Side-chain replacements in a minibinder against a clostridial carrier domain-containing protein

The target was a carrier domain-containing protein from Clostridia, and the sequence used may represent one domain of it. The binding site comprised a largely nonpolar helical surface and an adjoining loop, with several charged residues alongside.

Target sequence: MLMTREKIIEQLKDILFSADPSIKARAIELSEDTRMAQDLGLSSIGMLYIAIAIEETFNIRFDNVGVSDFGCVRDIVDYISEKLK

Starting binder, 68 residues: SMAEARRSLQIHGSLMQQIKADVKASNPPEEKKEFKEEAKGLIARFAKSRTPDERALIKEMVEDVAAQ

In silico complex, binder last:
């Protein structure tokens, strides 16, 4: 069963708000073009939370990838979509 | 295998190295303690579902951060 990209983004939004509530307070609209470092400003602990929460929420395991592979939201959505096929 | 474990934990390892650097750079002792406790809590959350090889690597990551 395939999740839509829109649904993946909605769940990522919830994860990001949990990791750093200031993202919600700054009224950042999450899109596939949103840059992880430049636009979201996540702490190192926040980024670890997100990585773990993604694995749990989507029931996937990161494999052979690093932080540099995920520059923007689109990179994350692409990866999740591929792992769920 | 340990090679498989390293591949599956590559992103977590990189992030733990960043956390280590942040702990080292933090000044007040209470701030250091807070960082370490948050990291430890997150790691405990994901270690439950991991293989023995992965848990060994996670233990090293935790010890590395705790030593700061």
């Amino acid at each position: 069963m395939l999740m839509t990209r829109e649904k993946i983004i909605e769940q990522l939004k919830d994860i990001l708000f949990s990791a750093d509530p200031s993202i919600k307070a700054r009224a950042i609209e999450l899109s596939e073009d949103t840059r992880m470092a430049q636009d979201l400003g996540l702490s190192s602990i926040g980024m670890l939370y997100i990585a773990i929460a993604i694995e749990e929420t989507f029931n996937i395991r990161f494999d052979n990838v690093g932080v540099s592979d995920f520059g923007c939201v689109r990179d994350i959505v692409d990866y999740i979509s591929e792992k769920l096929k | 295998s340990m090679a498989e474990a390293r591949r599956s934990l590559q992103i977590h390892g990189s992030l733990m190295q960043q956390i280590k650097a942040d702990v080292k750079a933090s000044n007040p002792p209470e701030e250091k303690k807070e960082f370490k406790e948050e990291a430890k809590g997150l790691i405990a959350r994901f270690a439950k579902s991991r293989t023995p090889d992965e848990r060994a690597l996670i233990k090293e990551m935790v010890e590395d951060v705790a030593a700061q």

All structures and binding outcomes described here were computed by prediction, and none was measured experimentally. Each round was compared with the parent sequence, meaning the best design up to that point.

Round 1 combined Q10V and I19M in the binder's first helix with L42F in its second. Gln10 had rested against target Val65, Ile19 against target Ser44, Ile45 and Leu48, and Leu42 against target Leu48 and Tyr49. The variant's predicted affinity decreased, and it was set aside. Val10 added contact with target Asn64 and Phe42 reached target Ile45, but both Met19 and Phe42 lost target Leu48. Poorer coverage of that leucine may have contributed, although the replacements were not separated.

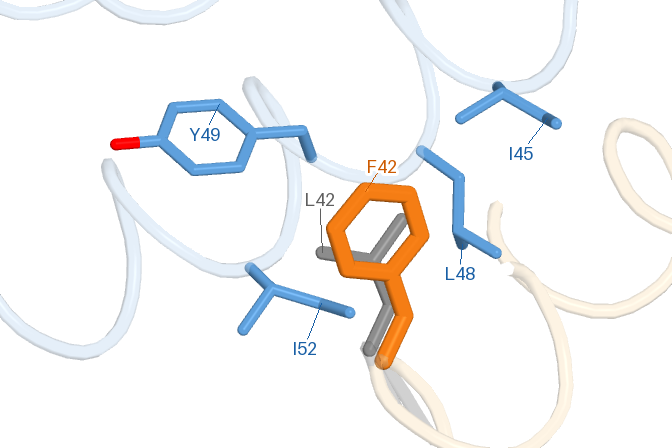
L42F beside target Ile45, Leu48, Tyr49 and Ile52, with the old side chain in gray, the new one in orange and target residues in blue. Only one of the repeated predictions is pictured each time, with dashes for its possible hydrogen bonds; the discussion ignores those that don't recur across predictions.

Round 2 tested Q10K, replacing the binder glutamine that lay against target Val65. The replacement left the modelled hold on the target about as it was, and the parent sequence was retained. Lys10 touched target Asn64 as well as Val65 but formed no salt bridge. Its methylene groups probably supplied packing much like that of glutamine.

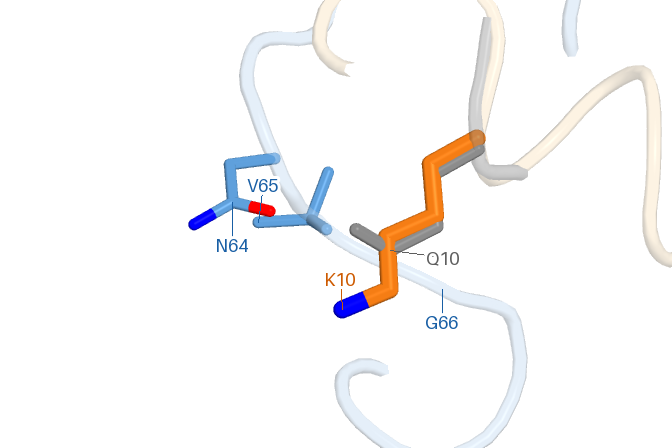
Q10K beside target Asn64, Val65 and Gly66.

Round 3 introduced L15M and M16A in the first helix and F35G in the second. Binder Leu15 had sat among target Met47, Leu48 and Val67, Met16 had grazed target Leu48, and Phe35 had contacted target Ile45. The variant was predicted to bind far less tightly than the parent sequence and was dropped. The binder shifted, none of the new residues kept a stable target contact, and binder Arg45 lost its packing and salt bridge with target Glu56. The loss of nonpolar bulk and the placement of a flexible glycine in a helix were both plausible causes.

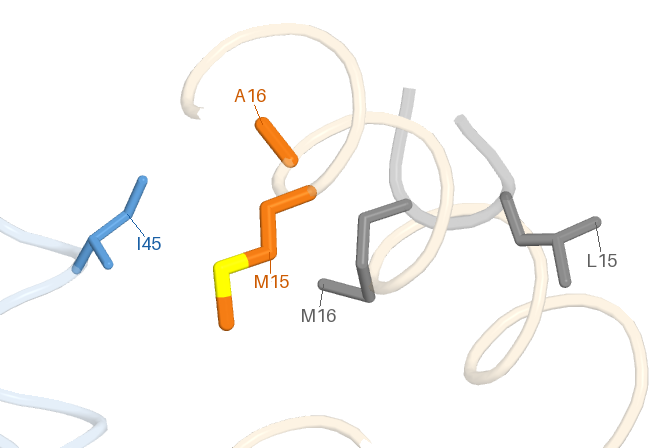
L15M and M16A with target Ile45, the old binder superimposed on the new pose.

Round 4 combined R7T, Q18N and R50M. In the first helix, Arg7 had formed a salt bridge with target Asp63 and met target Asn64 through packing and a backbone hydrogen bond, while Gln18 had only brushed target Ser44, Met47 and Val67. Arg50, in a binder loop, had paired with target Glu55 while lying against the like-charged target Arg61. Computed affinity fell sharply, and the variant was discarded. It could not be placed reliably on the target, so its contacts were unknown. Removing both arginines from their acidic partners may have been costly.

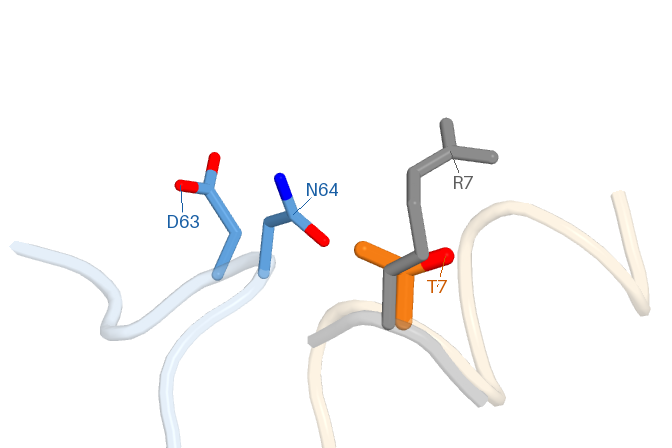
R7T with target Asp63 and Asn64.

Round 5 made Q10I, I11M and Q18Y in the first helix. Ile11 had nestled against target Phe62, Gly66, Val67 and Phe70, with a backbone hydrogen bond to target Val65. Gln10 had also touched Val65, and Gln18 had made only glancing contacts. The predicted hold was essentially unchanged, so the parent sequence stayed. Met11 reproduced the isoleucine's contacts, Ile10 added target Asn64, and Tyr18 settled on target Met47. Binder Ser14 gained contact with target Val67, while binder Arg45 stopped packing against target Glu56. Methionine appeared to fit the nonpolar patch, but the added contacts brought no net benefit.

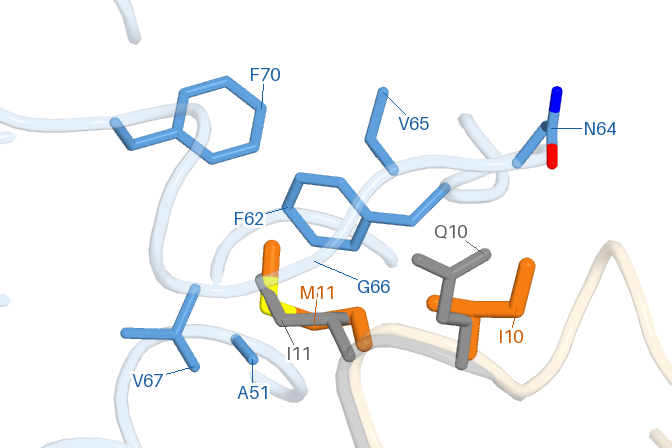
I11M and Q10I among target Ala51, Phe62, Asn64, Val65, Gly66, Val67 and Phe70.

Round 6 tested I19V, shortening the binder side chain that touched target Ser44, Ile45 and Leu48. Taken alone, this replacement was expected to give about the same binding strength as the parent sequence, and it was not adopted. Val19 kept Ser44 and Ile45 but no longer reached Leu48. A smaller branched, nonpolar side chain therefore seemed sufficient, and losing Leu48 at this position was unlikely to explain round 1 by itself.

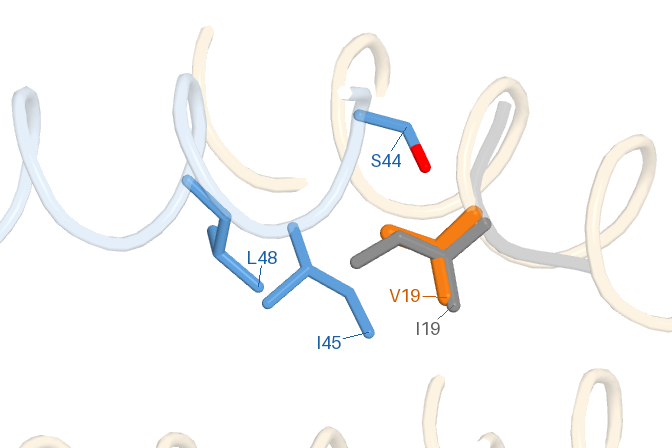
I19V beside target Ser44, Ile45 and Leu48.

Round 7 combined S8R, Q10Y and I11W in the first helix. Ser8 had lightly touched target Phe62 and Asp63, Gln10 had met target Val65, and Ile11 had occupied the patch around target Phe62, Val67 and Phe70. Predicted affinity decreased, and the parent sequence was kept. Arg8 made only marginal contacts, and Tyr10 spread across target Asn64 to Gly66. Trp11 kept the backbone hydrogen bond and reached target Met47 and Ala51, but both it and binder Leu15 lost target Val67. The bulky indole may have disturbed neighboring packing, although its effect was not isolated.

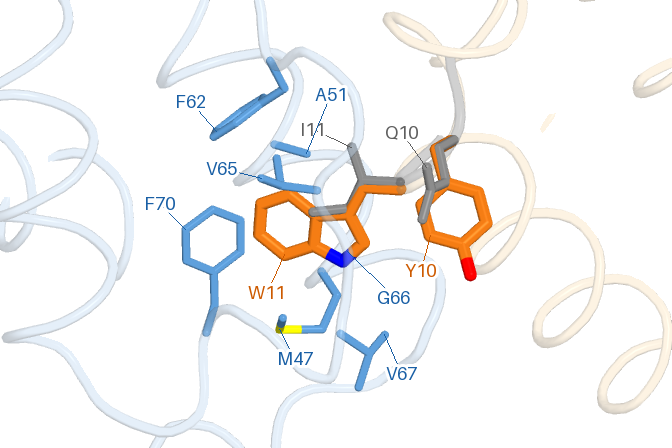
I11W and Q10Y among target Met47, Ala51, Phe62, Val65, Gly66, Val67 and Phe70.

Round 8 tested I19Q, where the binder isoleucine had covered target Ser44, Ile45 and Leu48. The replacement left the computed hold far looser and was rejected. No dependable bound arrangement emerged. Since valine had been tolerated, the likely difficulty was the polar amide, which would have to shed water to lie against the target's nonpolar side chains.

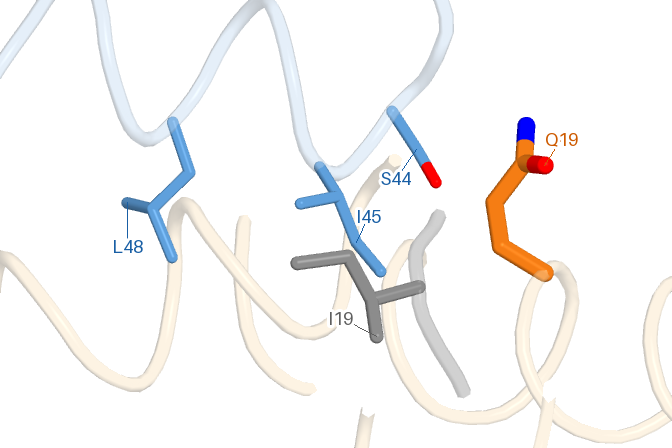
I19Q with target Ser44, Ile45 and Leu48, the variant superimposed on the earlier design's pose.

Round 9 made R45K in the second helix, where the arginine had packed against target Glu56 and formed a salt bridge with it. The variant was predicted to bind about as tightly as the parent sequence, which remained in place. Lys45 had no persistent target contact despite retaining the positive charge. This suggested that the salt bridge contributed little, as is common for ion pairs exposed to water.

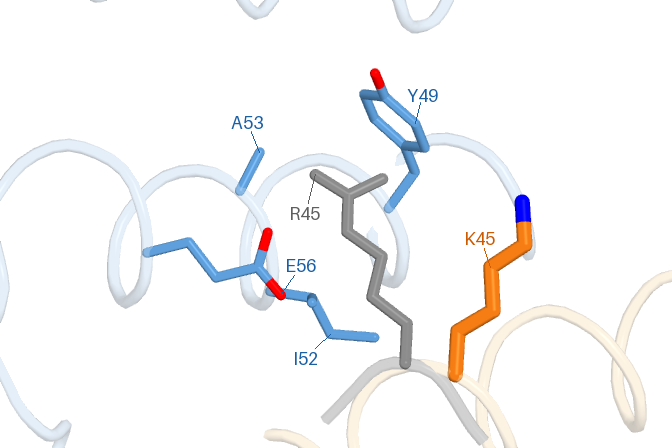
R45K with target Tyr49, Ile52, Ala53 and Glu56.

Round 10 tested R7N, replacing the binder arginine that paired with target Asp63 and lay against target Asn64. Modelled affinity was maintained, and the replacement was not carried forward. Asn7 lost the salt bridge but preserved the packing and backbone hydrogen bond with Asn64. The charge thus appeared dispensable, and its removal alone was unlikely to account for round 4.

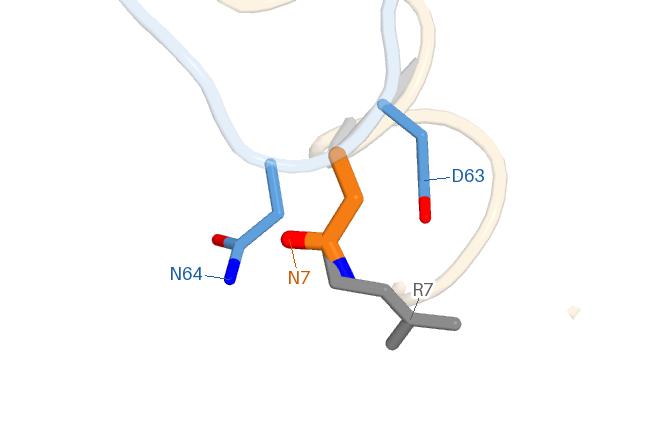
R7N with target Asp63 and Asn64.

Round 11 combined H12R, Q18L and R50D. His12, in the first helix, had touched target Leu48 and hydrogen-bonded to target Glu55. Binder Gln18 had skimmed target Ser44, Met47 and Val67, and Arg50 had paired with Glu55 beside target Arg61. The predicted hold became much looser, and the variant was dropped. Arg12 formed a salt bridge with Glu55 but sat near the positive Arg61, Asp50 paired with Arg61, and Leu18 contacted Val67. Position 12 no longer touched Leu48, binder Ser49 lost its hydrogen bond to Arg61, and binder Arg45 lost its packing against target Glu56. The new ion pairs apparently could not substitute for the original packing and polar network.

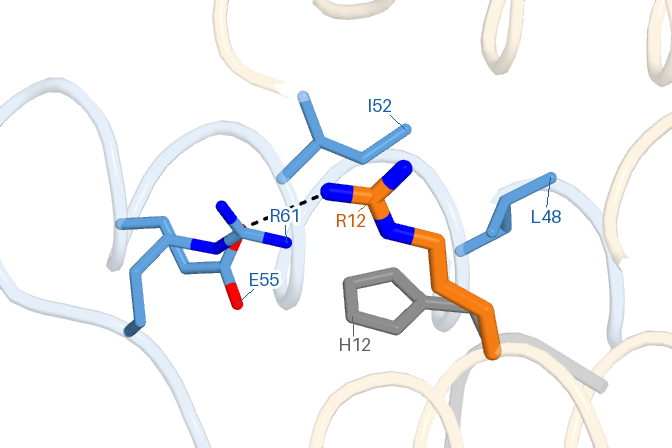
H12R among target Leu48, Ile52, Glu55 and Arg61.

Round 12 made I19N at the binder position facing target Ser44, Ile45 and Leu48. With this replacement alone, the binder was expected to bind far less tightly, and the parent sequence was retained. Asn19 hydrogen-bonded to Ser44, including through backbone, but the nonpolar packing disappeared, and binder Arg45 no longer packed against target Glu56. Together with I19Q and I19V, this indicated that position 19 needed nonpolar character more than extra hydrogen bonds.

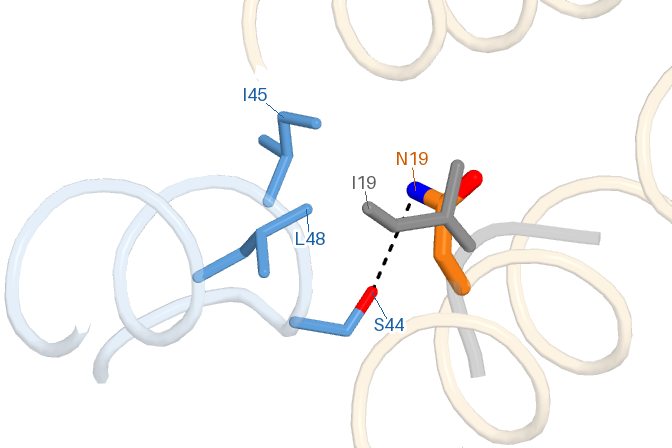
I19N beside target Ser44, Ile45 and Leu48.

Round 13 combined H12F, L15E and R50L. Binder His12 and Arg50 had both engaged target Glu55, and Leu15 had rested on target Met47, Leu48 and Val67. Computed affinity decreased greatly, and the variant was discarded. Its position on the target was too uncertain to assign contacts. The replacements would put a carboxylate against a nonpolar surface and deprive Glu55 of its polar partners, and either change could have been responsible.

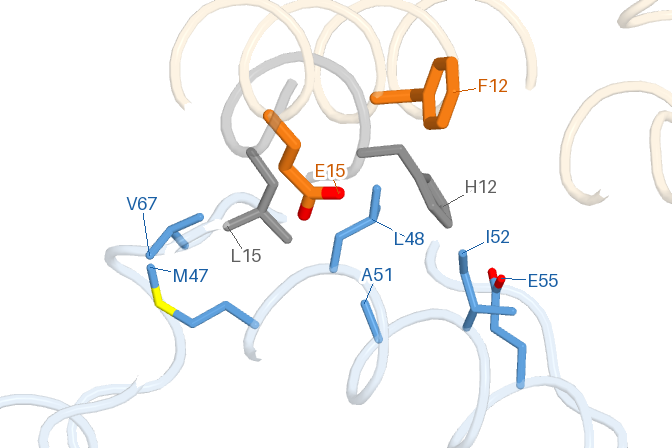
H12F and L15E with target Met47, Leu48, Ala51, Ile52, Glu55 and Val67, the variant superimposed on the earlier design's pose.

Round 14 tested F35M in the second helix, where the phenylalanine had leaned on target Ile45. The replacement tightened the predicted hold, and the variant became the parent sequence. Met35 touched the same isoleucine, so the contacts did not explain the gain. A flexible nonpolar chain may have been easier to accommodate than a rigid ring.

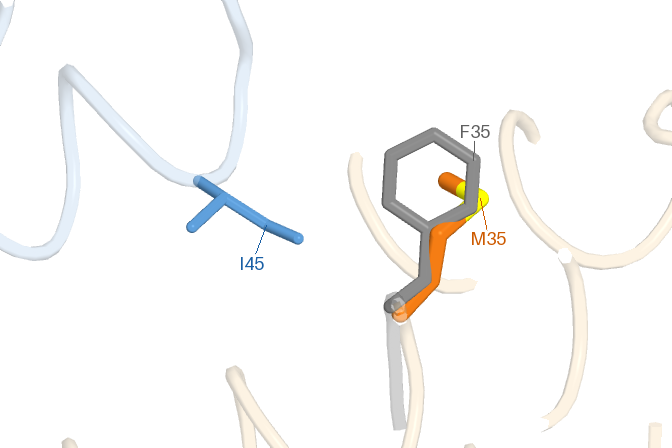
F35M beside target Ile45.

Round 15 added R7H, E38Y and R45L to the new parent sequence. In that design, binder Arg7 had met target Asn64 without the Asp63 salt bridge. In the second helix, Glu38 had touched target Ile45, and Arg45 had contacted target Ile52 and paired with target Glu56. The variant was predicted to bind less tightly and was set aside. His7 and Tyr38 kept their predecessors' contacts and binder Gln10 gained Asn64, but Leu45 made no lasting contact. That loss may have mattered, but Lys45 had also disengaged without evident cost, so the cause remained unresolved.

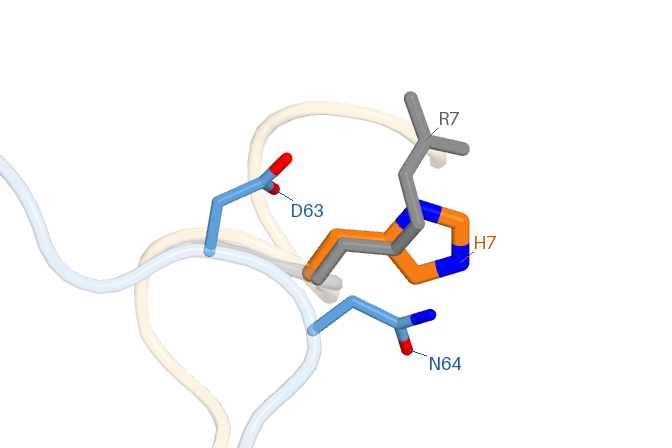
R7H with target Asp63 and Asn64.

Round 16 combined Q10K with I43M and F46L in the second helix. Binder Gln10 had touched target Val65, Ile43 had scarcely reached target Leu48, and Phe46 had lain against target Ile52. Predicted affinity increased, and all three replacements joined F35M in the parent sequence. Lys10 added target Asn64, Met43 packed against Leu48, and Leu46 kept Ile52. Binder His12 regained a contact with Leu48 that the preceding parent lacked, while Met35 lost target Ile45. Because Q10K alone had been neutral earlier, better packing around Leu48 and Ile52 was the likelier explanation, though I43M and F46L could not be credited separately.

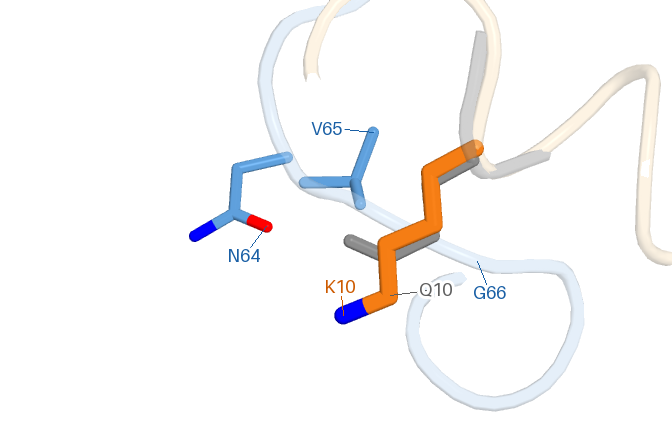
Q10K with target Asn64, Val65 and Gly66.

Round 17 tested R45V, replacing the binder arginine that touched target Ile52 and paired with target Glu56. The modelled hold stayed about the same, and the parent sequence was kept. Val45 only grazed Glu56. As with R45K, the result suggested that this salt bridge was not essential.

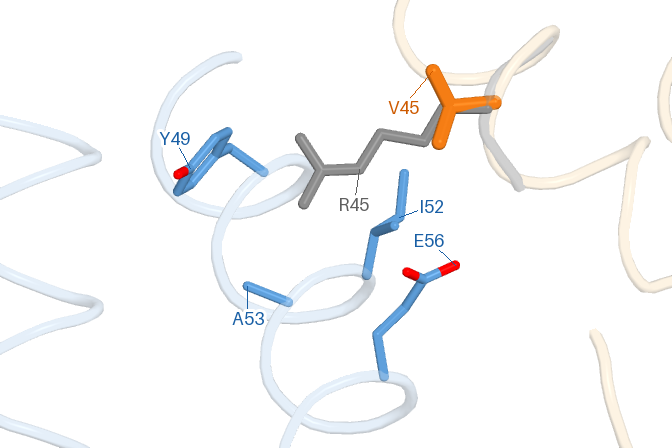
R45V with target Tyr49, Ile52, Ala53 and Glu56.

The best design overall was the round 16 variant, carrying Q10K, F35M, I43M and F46L. It was predicted to bind far better than the starting design, and its interface was modelled with confidence.

Final binder: SMAEARRSLKIHGSLMQQIKADVKASNPPEEKKEMKEEAKGLMARLAKSRTPDERALIKEMVEDVAAQ

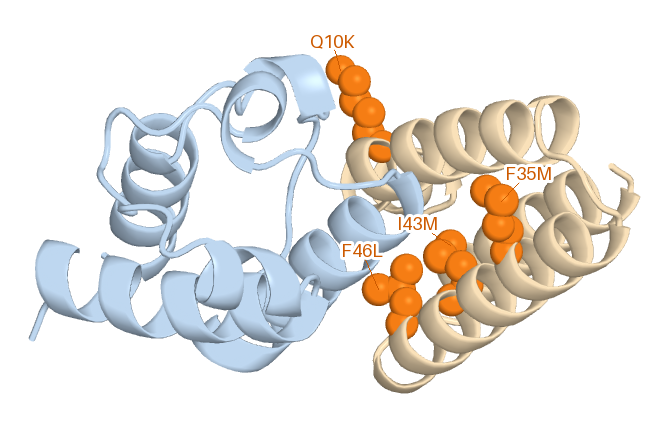
The final complex, with the target in pale blue, the binder in pale orange and side chains that differ from the start as orange spheres.

Overall, the predictions favored a binder that covered target Leu48 and its neighbors with medium-sized nonpolar side chains. On the first helix, Ile11 met the target's Phe62, Val67 and Phe70, Leu15 met its Met47, Leu48 and Val67, and Ile19 met its Ile45 and Leu48. The evidence was clearest at position 19, which accepted isoleucine or valine, while position 11 tolerated methionine within a combined variant. On the second helix, the favored set was Leu42 and Met43 against target Leu48, Leu46 against target Ile52, and methionine at position 35, although that residue did not retain its target contact.

The favored design also kept polar contacts around this core: backbone hydrogen bonds from binder positions 7 and 11 to target Asn64 and Val65, Asp22 with target Ser44, Ser49 with target Arg61, and His12 and Arg50 with target Glu55. Every variant that replaced His12 or Arg50 was predicted to bind far more weakly, though each carried other changes. Binder positions 7, 10 and 45 tolerated the single replacements tried. The predictions argued most directly against polar amides at position 19 and, from combined replacements only, against tryptophan at 11, a charge at 15, glycine at 35, and trading existing nonpolar packing for new salt bridges.